Side-chain changes in a minibinder against an Elizabethkingia PepSY-like protein

The target was a putative beta-lactamase-inhibitor-like PepSY-like domain-containing protein from Elizabethkingia.

Target sequence: MKKVFLTVLSVFTLSTAFISCNDGGDIAIETTEVKTTDLPVKAQAFLTAGYGDVQVKEVRKADIGDGKFAYTVELVDGSRIDFDNNGDWTTIDSKVKPVPTAAVPAAITAYIKTNYQPGDVITYINKNQKGYFVKITNNIKLTFDANGNFTNNGW

Starting binder sequence: LYREMALQTRLFFMIINDMFSNPNLSEAIKKKQAELDKLLEELKKLLEEMKTSKNQREIKRRMQKIIREMLRIFRETRRIMRAEAAQ

All structures and changes in binding described here were computed, not measured.

The first mutant introduced F12H and L47N into the starting binder, which served as the template, the best design so far. F12, in helix 1, had rested against target L14, F18 and I29, and L47, in helix 2, against target T13 and T16. The changes were predicted to lower binding. The binder shifted: H12 kept target I29 and hydrogen-bonded to the I27 backbone, while N47 met target T7. The polar replacements probably made up poorly for the lost hydrophobic contact.

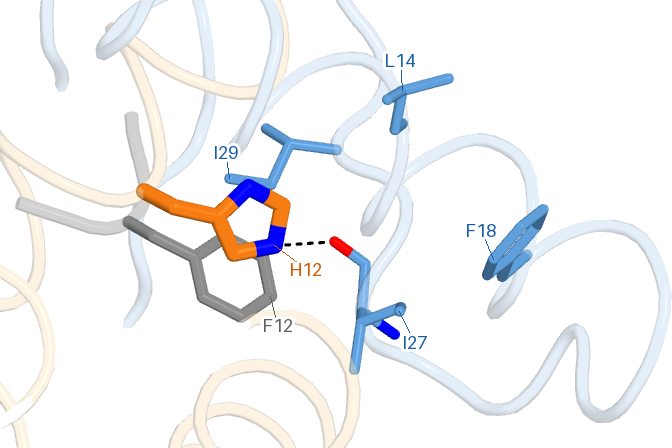
F12H beside target L14, F18, I27 and I29, with the old side chain gray, the new one orange and target residues blue. The close-ups each come from a single predicted structure, whose polar contacts are dashed; the text counts only contacts that most of the models share.

L11A and L40A shortened two leucines. L11, in helix 1, had touched target I29 and A62, and L40, in helix 2, target S10 and L14. Modeling suggested that the binder lost affinity. A11 reached only target I29, and A40 lay against target F5. Alanine presumably left too little nonpolar surface at one or both sites.

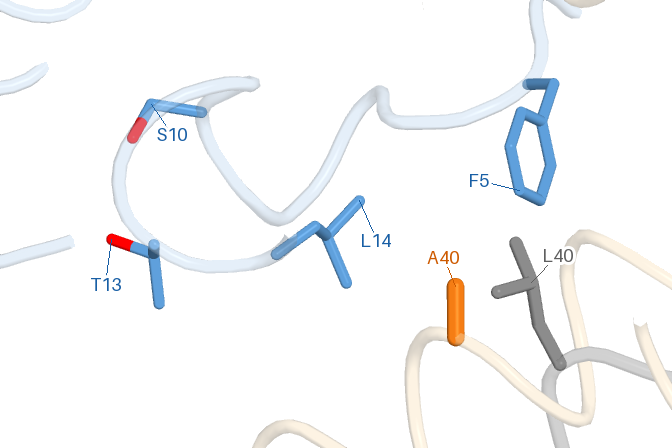
L40A with target F5, S10, T13 and L14.

L11W enlarged the side chain facing target I29 and A62, while F13L replaced a helix 1 ring beside target S10 and V11. This mutant was expected to bind far less avidly than the template. No reliable bound arrangement emerged. Tryptophan may have crowded a site suited to leucine, although the lost ring could also have mattered.

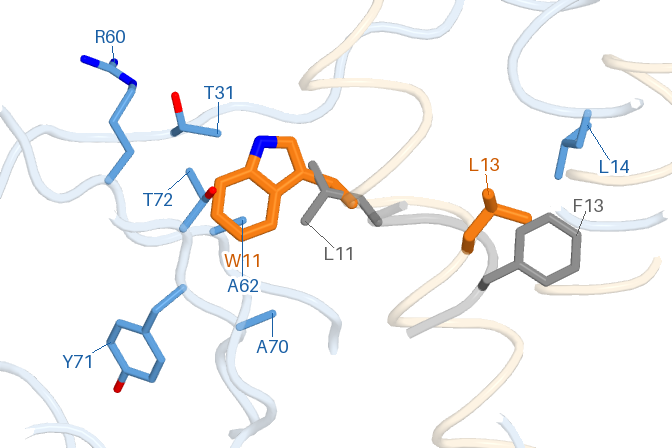
L11W and F13L with target L14, T31, R60, A62, A70, Y71 and T72.

I15D put a charge in helix 1 where isoleucine had met target I64. It came with L36A, at a helix 2 position with no regular target contact. As a result, predicted affinity fell sharply. The binder could not be placed with confidence. Burying a carboxylate against a hydrocarbon side chain is costly and offered a likely explanation, though L36A might have loosened the fold.

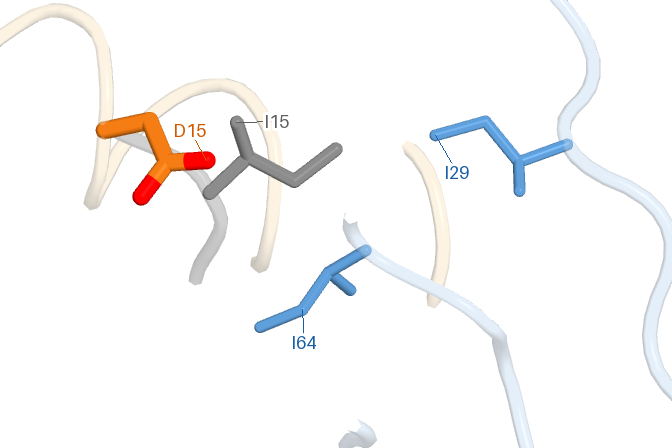
I15D with target I29 and I64.

I15Y placed an aromatic ring at the same contact with target I64, and L47V shortened the leucine beside target T13 and T16. In the model, this mutant bound less tightly than the template. Its position on the target was uncertain. Tyrosine may have been too bulky, but its effect could not be separated from that of the valine.

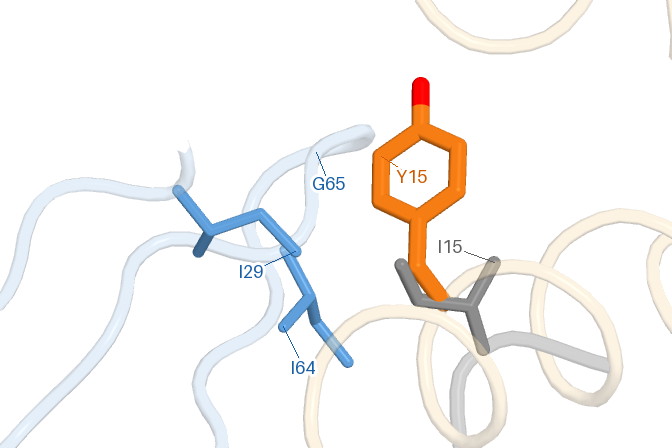
I15Y with target I29, I64 and G65.

Q8M and F20L both altered helix 1. Q8 had touched target F18, A28 and I29 and hydrogen-bonded to the I29 backbone, while F20 had bonded to target Q129 through its own backbone. Introducing the pair was predicted to lower binding greatly. No dependable complex was obtained. Methionine could not reproduce the glutamine's hydrogen bond, whereas leucine could in principle keep a backbone bond, making Q8M the likelier cause.

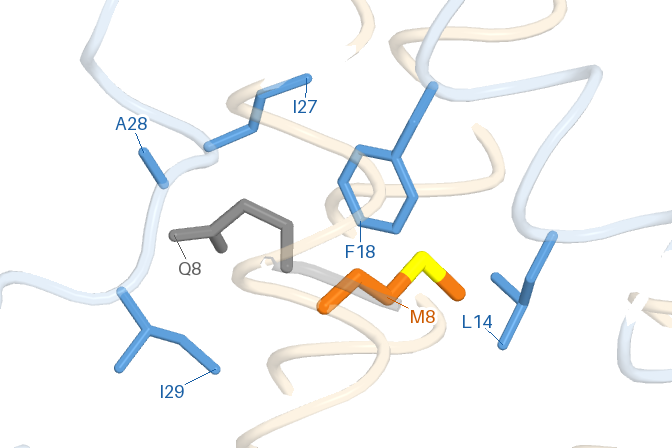
Q8M overlaid on the template's pose, with target L14, F18, I27, A28 and I29.

R10S and M14L changed adjacent turns of helix 1. R10 had formed a salt bridge with target D82 and a hydrogen bond with T72, and M14 had lain against target A70 and D82. Modeling indicated a loss of affinity. S10 hydrogen-bonded to target D82, and L14 touched target T90 instead of the methionine's partners. A short neutral side chain was probably a poor substitute for the charge pair.

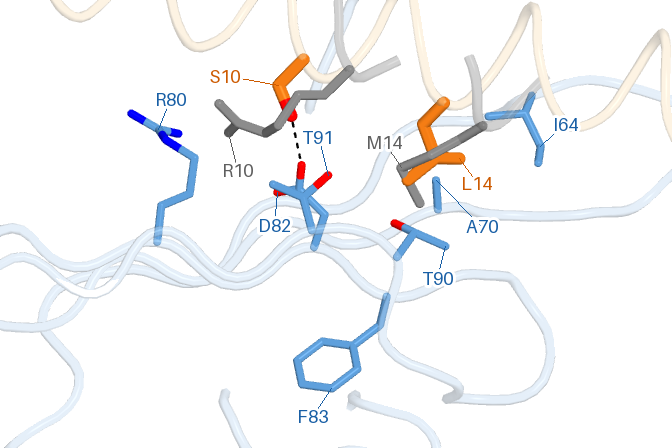
M14L and R10S with target I64, A70, R80, D82, F83, T90 and T91.

N17T replaced a helix 1 contact with target N128, and I67P replaced a helix 3 contact with target A17, F18 and I27. The mutant was expected to bind about as well as the template, which was retained. T17 only grazed target Q129, and P67 kept just target F18. Proline usually disrupts helices, and the reduced contacts did not explain why it was tolerated.

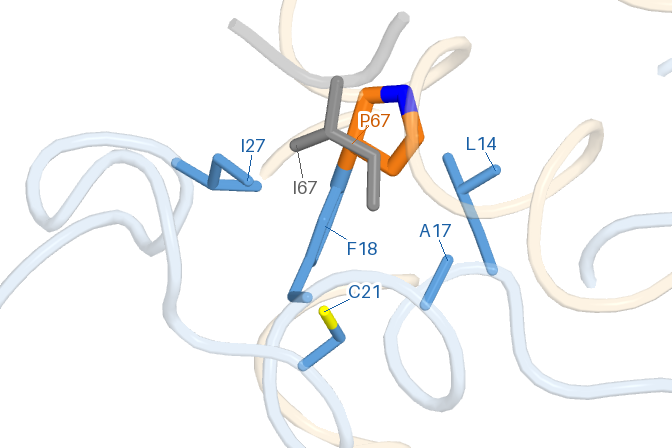
I67P with target L14, A17, F18, C21 and I27.

M19L, in helix 1, and E58A, in helix 3, changed residues that had made no consistent contact with the target. With these changes, predicted affinity increased, and the mutant became the template. Neither new residue engaged the target, so the contacts did not account for the gain. Leucine and alanine both favor helices and may have steadied the fold.

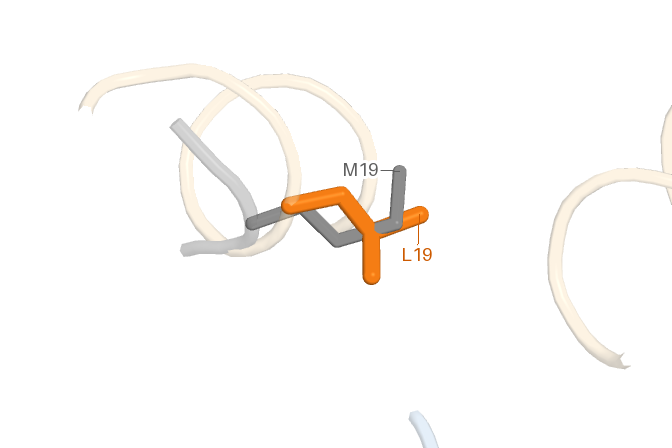
M19L, with no target residue near enough to be drawn.

L7Y enlarged a helix 1 residue that had touched target T72, and L40A again shortened the leucine beside target S10. This mutant was modeled as binding less tightly than the template. Y7 reached target T72 and D82, but A40 only brushed target L6 and L14. The binder moved, and Q8 lost its contacts with target F18 and A28. The ring may have displaced helix 1, although L40A had now appeared in two weakened mutants.

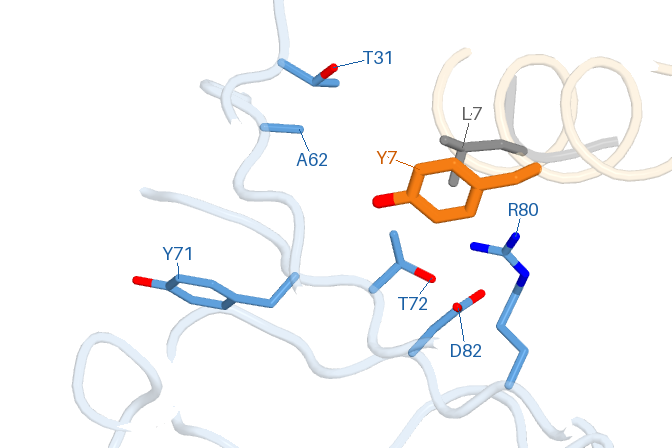
L7Y with target T31, A62, Y71, T72, R80 and D82.

R57M and L71F both lay in helix 3. R57 had had no regular target partner, and in this template L71 had only grazed target I29. Introducing them was predicted to raise binding, and both were carried forward. M57 stayed clear of the target, while F71 rested on target I27. The binder shifted, bringing F13 against target N126, K127 and N128 and taking Y2 and M5 away from target I19. The larger ring plausibly filled hydrophobic space better, though it was not tested alone.

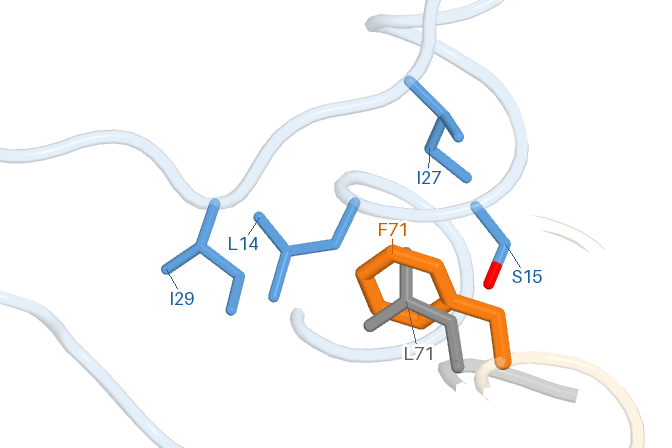
L71F with the previous binder overlaid on the mutant's pose, showing target L14, S15, I27 and I29.

R3K kept the positive charge of a helix 1 residue paired with target E74. R10E reversed that of the arginine bonded to target D82 and T72, near target R80. Modeling suggested that the binder lost affinity. K3 preserved its salt bridge. E10 paired with target R80 and hydrogen-bonded to T91, but also sat close to the like charge of target D82. As with serine, giving up the arginine's pairing with that aspartate seemed the main cost.

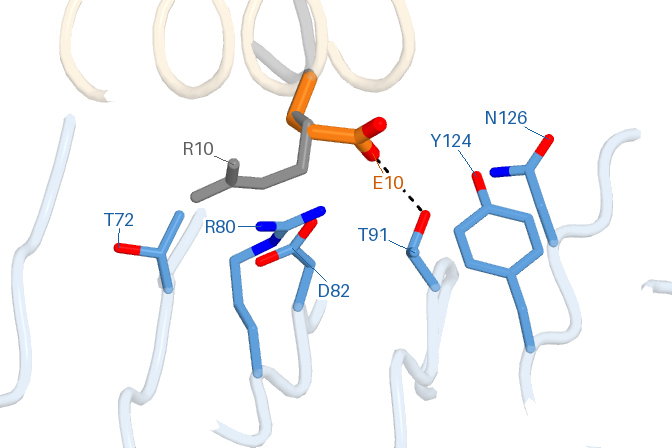
R10E with target T72, R80, D82, T91, Y124 and N126.

D18K and K60E reversed two charges. D18, in helix 1, had touched target I64 and formed a salt bridge with K68, while K60, in helix 3, had paired with target D26. The mutant was expected to bind much less avidly than the template. No trustworthy placement was found. Each change would have turned an attraction into a repulsion, and either could have been responsible.

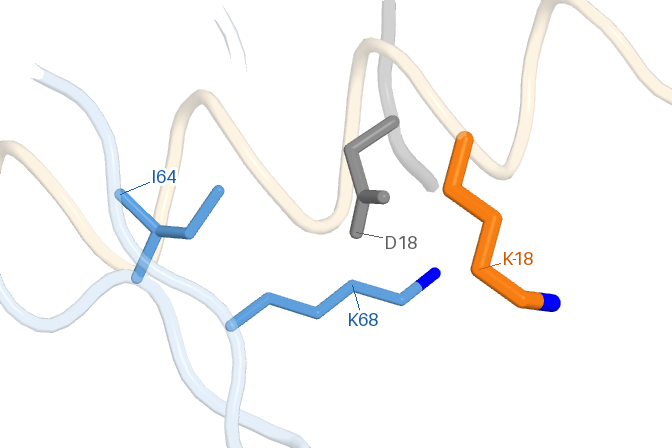
D18K overlaid on the template's pose, with target I64 and K68.

R10N removed the arginine bonded to target D82 and T72, and I15Y replaced the isoleucine now lying against target I29 and I64. As a result, computed affinity dropped steeply. The model settled on no convincing complex. Loss of the salt bridge and crowding by tyrosine were both plausible, in keeping with the earlier mutants at these positions.

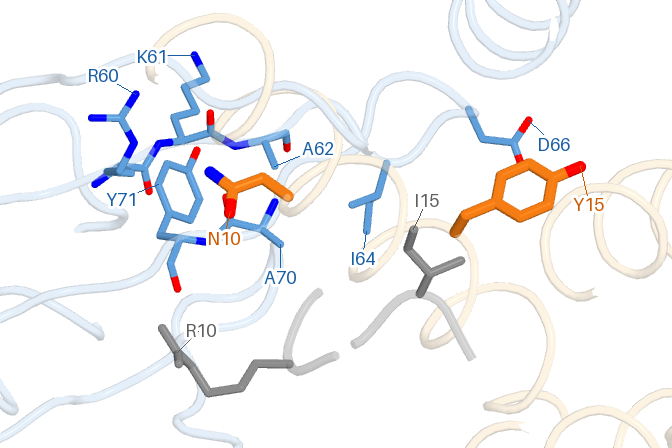
R10N and I15Y overlaid on the template's pose, with target R60, K61, A62, I64, D66, A70 and Y71.

I67M and I73L exchanged two isoleucines in helix 3. I67 had touched target I27, whereas I73 had made no lasting target contact. This mutant was predicted to bind more tightly and became the template. M67 still met target I27, L73 remained uninvolved, and binder N17 gained a hydrogen bond to the target K127 backbone. Unbranched methionine may have fitted more easily, or both replacements may have suited the helix better than beta-branched isoleucine.

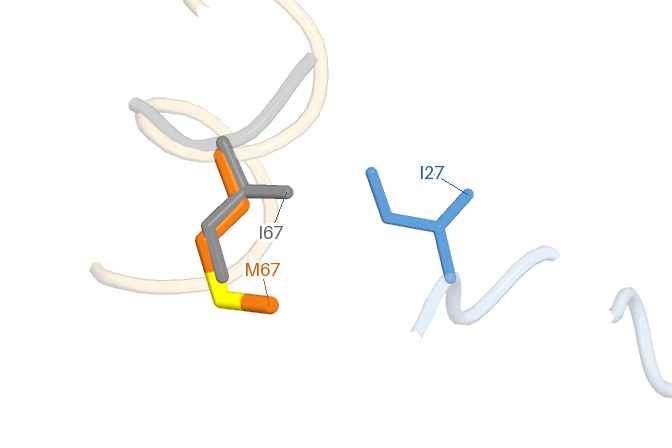
I67M with target I27.

I15V trimmed the side chain against target I29 and I64. R78Y replaced a helix 3 arginine that had hydrogen-bonded to the target I64 backbone and paired with target D66. Introducing them was predicted to leave binding about the same, and the template was kept. V15 touched target F18 and I64, and Y78 lay along target L14, S15 and T16. New contacts from binder F71, F74 and R75 may have offset the lost polar bonds.

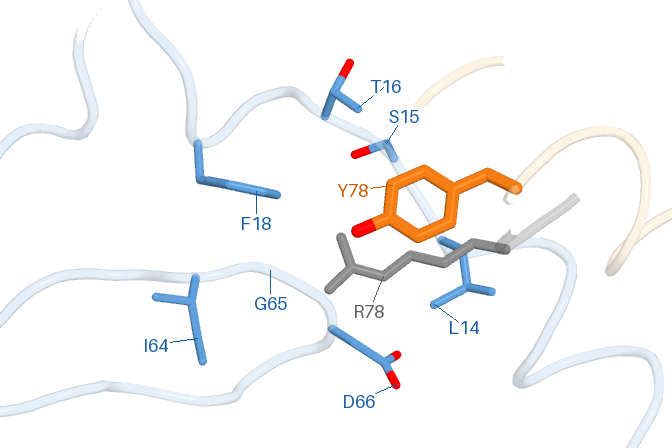
R78Y with target L14, S15, T16, F18, I64, G65 and D66.

The best design overall carried M19L, R57M, E58A, I67M, L71F and I73L. It was predicted to bind far better than the starting binder, with a confidently modeled interface.

Final binder sequence: LYREMALQTRLFFMIINDLFSNPNLSEAIKKKQAELDKLLEELKKLLEEMKTSKNQMAIKRRMQKIMREMFRLFRETRRIMRAEAAQ

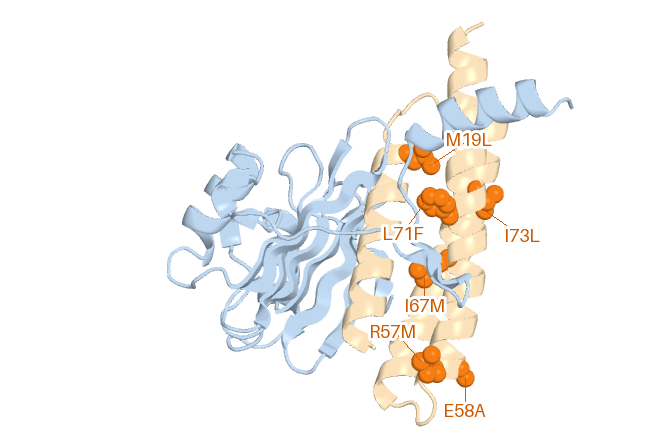
The final complex, with the target pale blue, the binder pale orange and side chains that differ from the start as orange spheres.

The predictions favored a binder that kept helix 1 largely intact, with medium aliphatic residues at positions 11 and 15 against target I29, A62 and I64. They also favored phenylalanine at 12 against target I29, glutamine at 8 for the I29 backbone, and methionine at 14 against target A70, D82 and T90. In helix 3, they favored methionine at 67 against target I27 and phenylalanine at 71, which ended up against target F18 and I19.

Around this core, the preferred charges were complementary: binder R10 with target D82, binder D18 with target K68, and binder K60 with target D26. The pairing of binder R78 with target D66 appeared more replaceable, and helix-forming residues away from the interface accompanied every predicted gain. The predictions argued against reversing the paired charges, placing large rings at 7, 11 or 15, adding polarity at 12 or 15, and shortening L11 or L40. Because every mutant carried two changes, each of these preferences remained an inference.